Antibody Fv design against a winged helix-turn-helix protein

The target is a winged helix-turn-helix domain-containing protein from Phycisphaerae: MRETIGQAAGQIWHLLANTSEPINITDIPKRTKLTAQIAYQGLGWLAREEKIEYNQKGRSIWISLK

The starting Fv, numbered sequentially along each chain: VH: QVQLQESGPGLVKPSETLSLTCTVSGGSISEIFVNWTWIRQSPGKGLEWIGHIDSNRDTDYNPSLKSRLTISIDTSKTQFSLKLSSVTAADTAIYYCVREELIPPSDIWGQGTMVTVSS VL: DIQMTQSPSSLSASVGDRVTITCQASQDIDDYLNWYQQKPGKAPKLLIYDADRLQTGVPSRFSGSGSGTDFTFTISSLQPEDIATYFCQHGDDDTVAFGGGTKVEIK

All structures and binding changes here are computed, and none is confirmed by measurement.

Step 1 is light Y32K+D92S+D93E. In CDR-L1, Y32 hydrogen-bonds to target N24 and D27. In CDR-L3, D92 grazes target R59 and S60, and D93 hydrogen-bonds to both. With these installed, the model predicts a superior binder, which becomes the current lead. K32 forms a salt bridge with target D27 and a hydrogen bond to T26, though it nears K30. S92 bonds to R59 through its backbone. E93 keeps the backbone bond to R59, lies against K57 and S60, and reaches W62. Charge pairing and longer reach may both help.

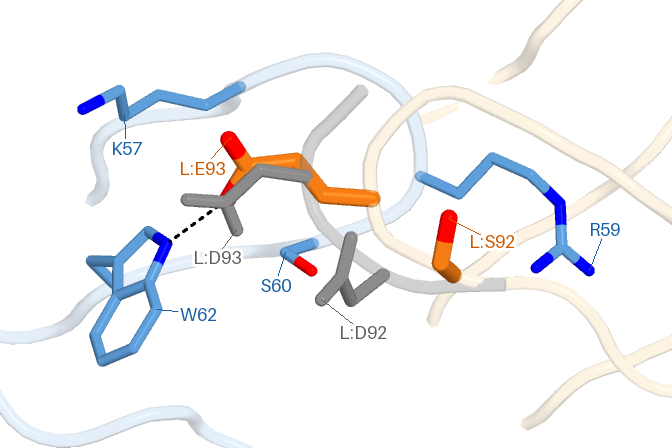
Light D93E+D92S beside target K57, R59, S60 and W62, with old side chains gray, new ones orange and target residues blue. Dashes in these pictures mark polar contacts in a single prediction; the text follows the consensus of the predictions, so the two can differ.

Step 2 is heavy D54N with light V96P. D54, in CDR-H2, skims target Q56, while V96, in CDR-L3, rests on R59. The predicted effect is unfavorable, and the lead stands. N54 remains marginal, but P96 makes no lasting contact, and heavy H52 and light G91 also let go of R59. Weaker packing around this arginine probably outweighs its new salt bridge with heavy D107.

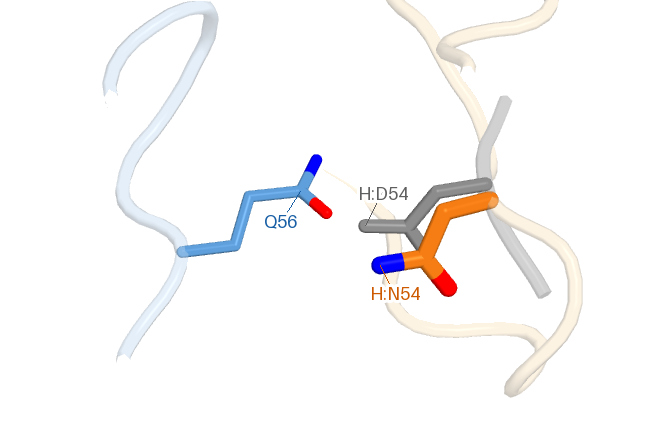
Heavy D54N beside target Q56.

Step 3 is heavy L102W+I103F, in CDR-H3. L102 packs against target Q56, R59 and I61, and I103 against I25 and I61. This variant is expected to stick far less well than the current lead and is dropped. No reliable pose emerges. Two aromatic rings may be too bulky for a surface that accommodates aliphatic side chains.

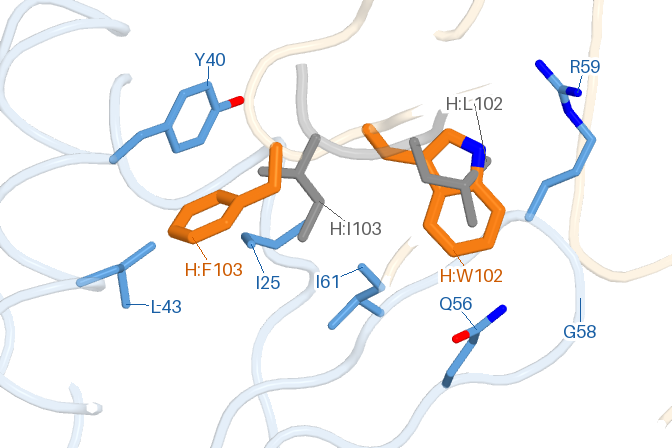
Heavy L102W+I103F with target I25, Y40, Q56, R59 and I61.

Step 4 looks at light S92N+E93G. Both old residues bond to target R59 through their backbones, and E93 also contacts K57, S60 and W62. The predicted call is reduced binding, so the lead stays. The pose shifts, both new residues only brush the target, and light K32 loses its bond to T26. Glycine removes a side chain and adds flexibility, which may loosen CDR-L3.

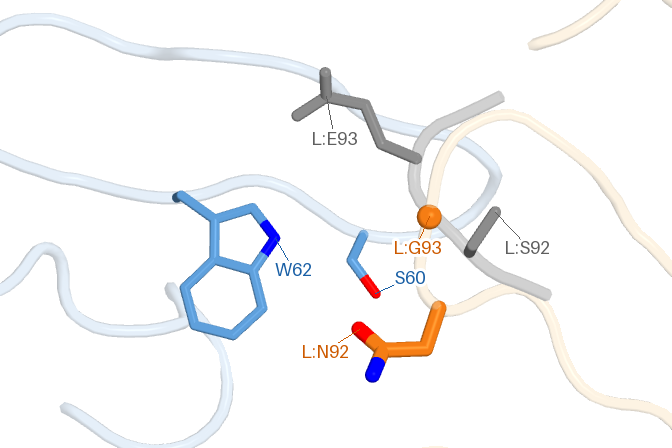
Light E93G+S92N near target S60 and W62, with the old binder laid onto the new pose.

Step 5 is heavy L102P with light D30T. L102 covers target Q56, R59 and I61; D30, in CDR-L1, pairs with K30 but sits near the like-charged D27. Predicted affinity is about flat, and the lead is unchanged. P102 retains only I61, while heavy F33 picks up Q56. T30 gives up attraction and repulsion together, so these may cancel. A compact residue seems tolerable at heavy 102.

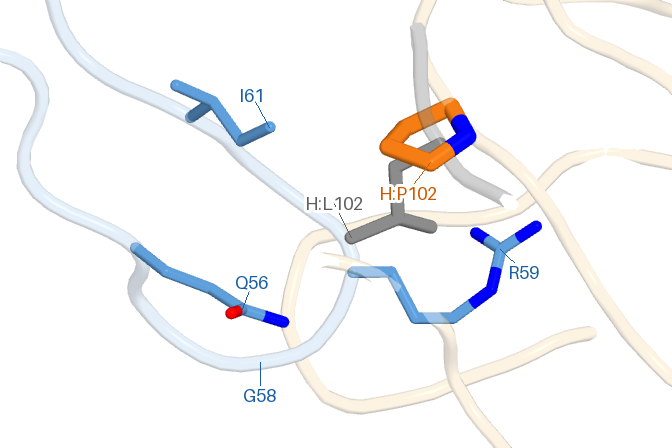
Heavy L102P with target Q56, G58, R59 and I61.

Step 6 is heavy L102I with light S92Y. Both old residues meet target R59, the leucine by packing and the serine by a backbone bond. With these in place, predicted binding falls, and neither is kept. I102 contacts Q56, S60 and I61, and Y92 finds no stable partner. Heavy H52 and light G91 also release R59. That loss plausibly matters more than a new salt bridge from heavy D60 to target K57.

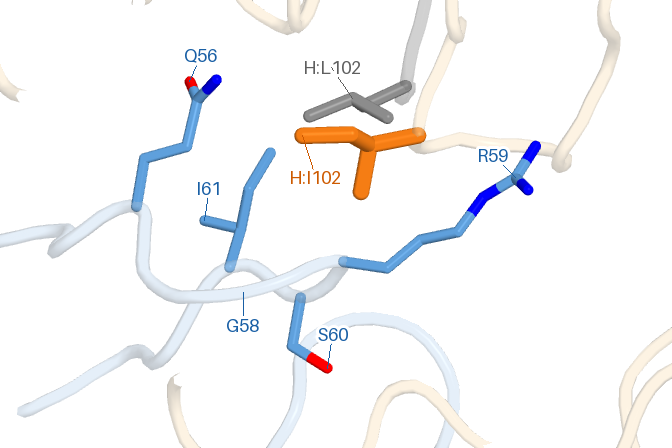
Heavy L102I with target Q56, R59, S60 and I61.

Step 7 is heavy D54S with light G91D. D54 is at the fringe of target Q56, and G91, in CDR-L3, bonds to R59 through its backbone. The model predicts an inferior binder, so the lead holds. S54 stays peripheral. D91 leans on R59 without forming a salt bridge and makes a backbone bond to S60, while light S92 loses R59 and light D30 loses K30. The added side chain may disturb the loop's fit.

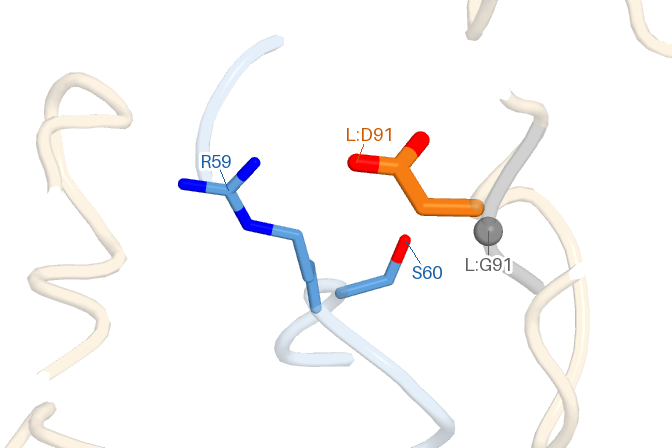
Light G91D beside target R59 and S60, with the old binder laid onto the new pose.

Step 8 is heavy F33Y with light R53N. F33, in CDR-H1, lies against target Y54 and I61, while R53, in CDR-L2, grazes P29 and A36. The computed effect is favorable, and this becomes the current lead. Y33 preserves the ring packing and adds a backbone hydrogen bond to Q56; light K32 also settles against T26. N53 hardly meets the target. The extra bond could help, as could removing a positive charge near target K30.

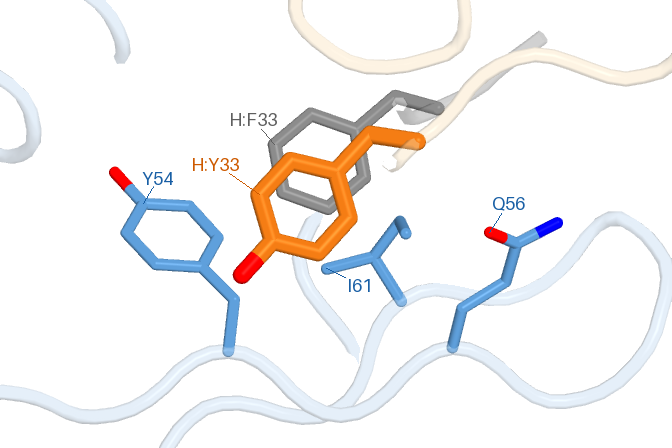
Heavy F33Y with target Y54, Q56 and I61.

Step 9 is heavy L102R with light D31R. L102 sits on target Q56, R59 and I61, and D31, in CDR-L1, just reaches K30. The variant is predicted to stick much more weakly than the current lead and is set aside. It yields no dependable pose. Each arginine would face a positive target residue, R59 or K30, making repulsion a likely cause.

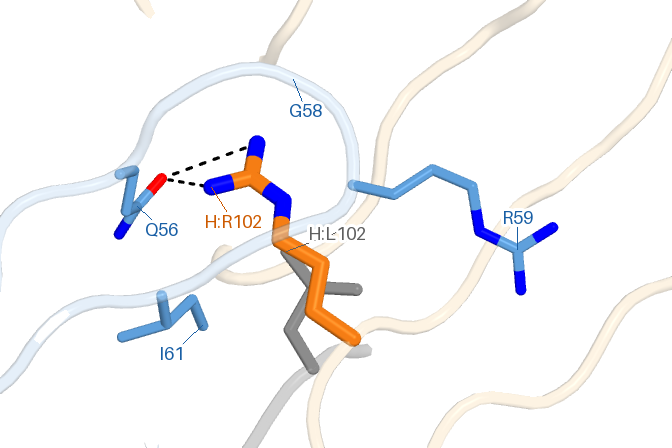
Heavy L102R with target Q56, G58, R59 and I61.

Step 10 looks at heavy N35D with light E93G. N35, in CDR-H1, hydrogen-bonds to target Q56 and the G58 backbone; E93 holds K57, R59 and S60. The predicted call is sharply reduced binding, and the lead stays. The complex cannot be placed with confidence. Glycine again strips the CDR-L3 side chain, and a charge at heavy 35 may be costly to bury.

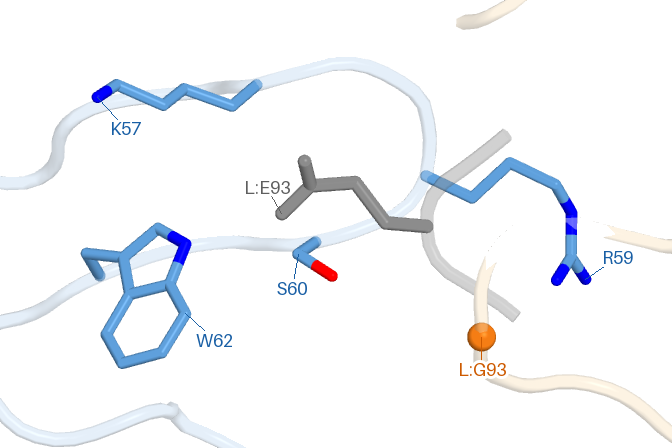
Light E93G near target K57, R59, S60 and W62, with the variant laid onto the earlier pose.

Step 11 is heavy D54Y with light S92E+E93F. D54 skims target Q56, S92 and E93 bond to R59, and E93 also packs along K57 and S60. Predicted affinity is far down, so all three are discarded. Without a trustworthy pose the cause is uncertain, but larger side chains may crowd the target's G58–R59 turn from both sides.

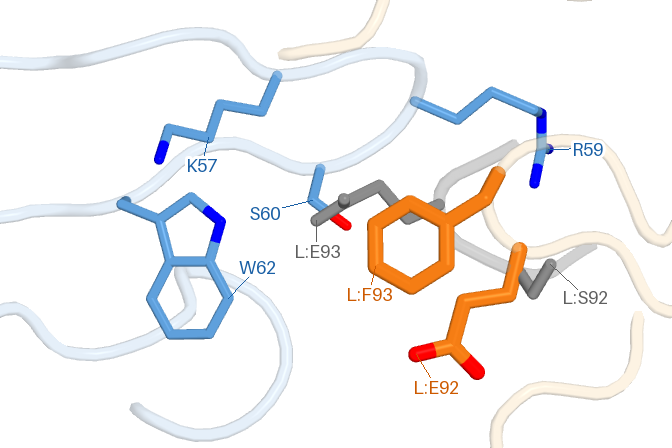
Light E93F+S92E near target K57, R59, S60 and W62, with the variant laid onto the earlier pose.

Step 12 is heavy L102Y with light V96W. Both old residues pack against target R59, and L102 also against Q56 and I61. With these in place, predicted binding falls steeply, leaving the lead unchanged. No convincing pose appears. The space around R59 may be too tight for two large rings.

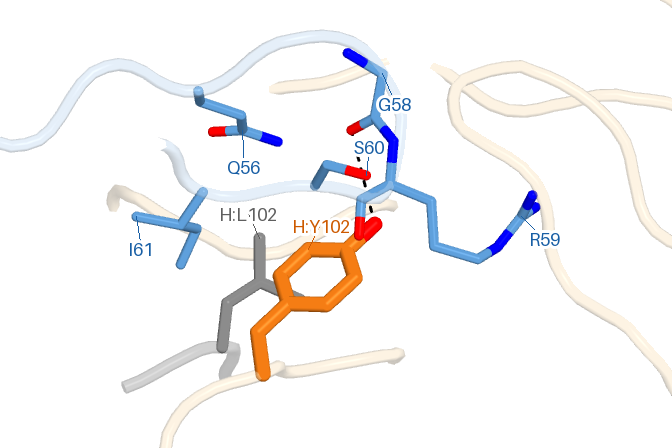
Heavy L102Y with target Q56, R59, S60 and I61.

Step 13 is heavy I103F with light N53H+T95I. I103 nestles among target I25, Y40, Y54 and I61, whereas N53 only brushes A36 and T95, in CDR-L3, only brushes R59. The model predicts a far inferior binder, which is not kept. The pose is unresolved. Overfilling the hydrophobic patch with F103 is the natural suspect, though this replacement is never tried alone.

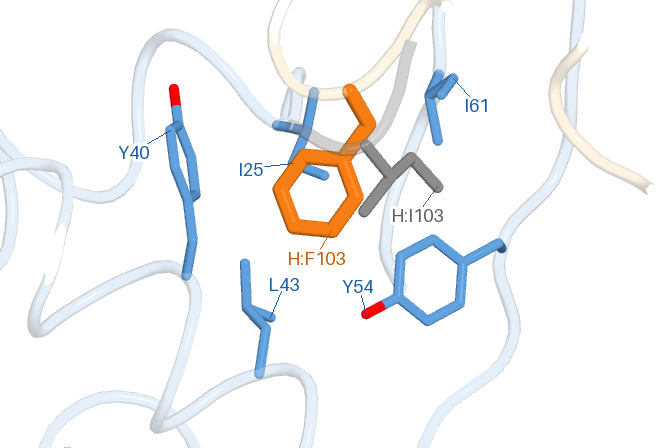
Heavy I103F among target I25, Y40, L43, Y54 and I61.

Step 14 is heavy L102W with light D30E. L102 contacts target Q56, R59 and I61, and D30 lies near both K30 and D27. The computed effect is strongly unfavorable, and the lead stands. Again no pose is credible. D30E preserves the charge and W102 recurs from step 3, which points toward tryptophan's bulk.

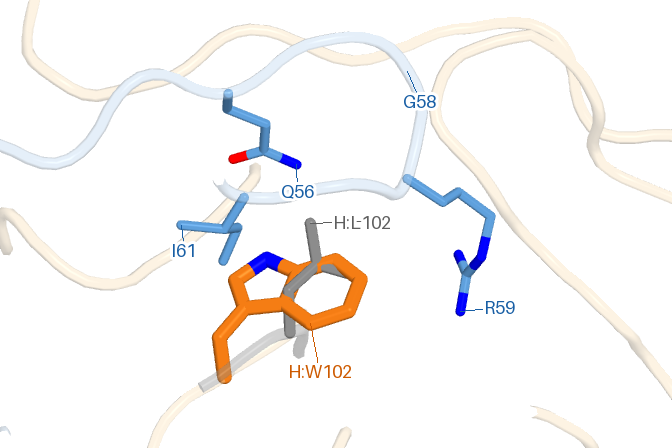
Heavy L102W with target Q56, G58, R59 and I61.

Step 15 is heavy N35T+P105F. N35 hydrogen-bonds to target Q56 and G58, and P105, in CDR-H3, rests on Y40. This variant is expected to stick better than the current lead and replaces it. T35 trades those bonds for packing against R59, and F105 only grazes R59. Heavy V34 gains a backbone bond to Q56, and heavy D54 now packs on G58 and bonds to its backbone. The smaller threonine may let the target's turn seat more closely, though the two replacements cannot be separated.

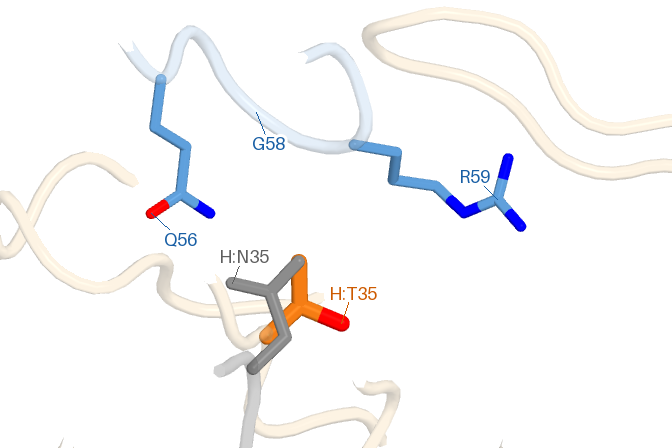
Heavy N35T with target Q56, G58 and R59.

The best design comes from step 15 and carries heavy F33Y+N35T+P105F and light Y32K+R53N+D92S+D93E. It is predicted to bind far better than the start, with moderate confidence in the modelled interface.

Its sequence: VH: QVQLQESGPGLVKPSETLSLTCTVSGGSISEIYVTWTWIRQSPGKGLEWIGHIDSNRDTDYNPSLKSRLTISIDTSKTQFSLKLSSVTAADTAIYYCVREELIPFSDIWGQGTMVTVSS VL: DIQMTQSPSSLSASVGDRVTITCQASQDIDDKLNWYQQKPGKAPKLLIYDADNLQTGVPSRFSGSGSGTDFTFTISSLQPEDIATYFCQHGSEDTVAFGGGTKVEIK

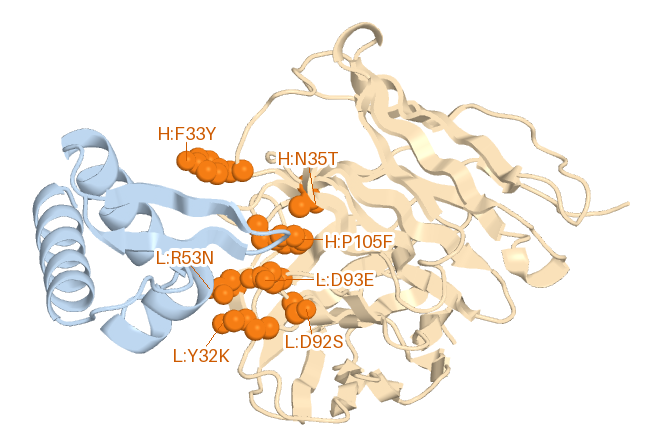
The final complex, with the target pale blue, the binder pale orange and side chains that differ from the start as orange spheres.

The predictions favor a binder that closely surrounds the target's Q56–I61 hairpin, especially R59. Heavy E100 supplies the opposite charge, and heavy T35, H52 and L102 and light V96 pack around it. Light 92 and 93 provide backbone bonds, doing best here as a small serine and a long, polar glutamate. Heavy V34, D54, S55 and N56 hydrogen-bond to target Q56 or G58.

The hydrophobic patch of target I25, Y40, Y54 and I61 suits an aliphatic residue at heavy 103, flanked by an aromatic at heavy 33 and by heavy P104. On the nearby helix, a lysine at light 32 complements target D27 and T26.

The predictions disfavor aromatics at heavy 102 or 103, arginines facing target R59 or K30, glycine at light 93, and changes at light 91, 92 or 96 that loosen the hold on R59. Because every step combines replacements, these single-position preferences remain inferences.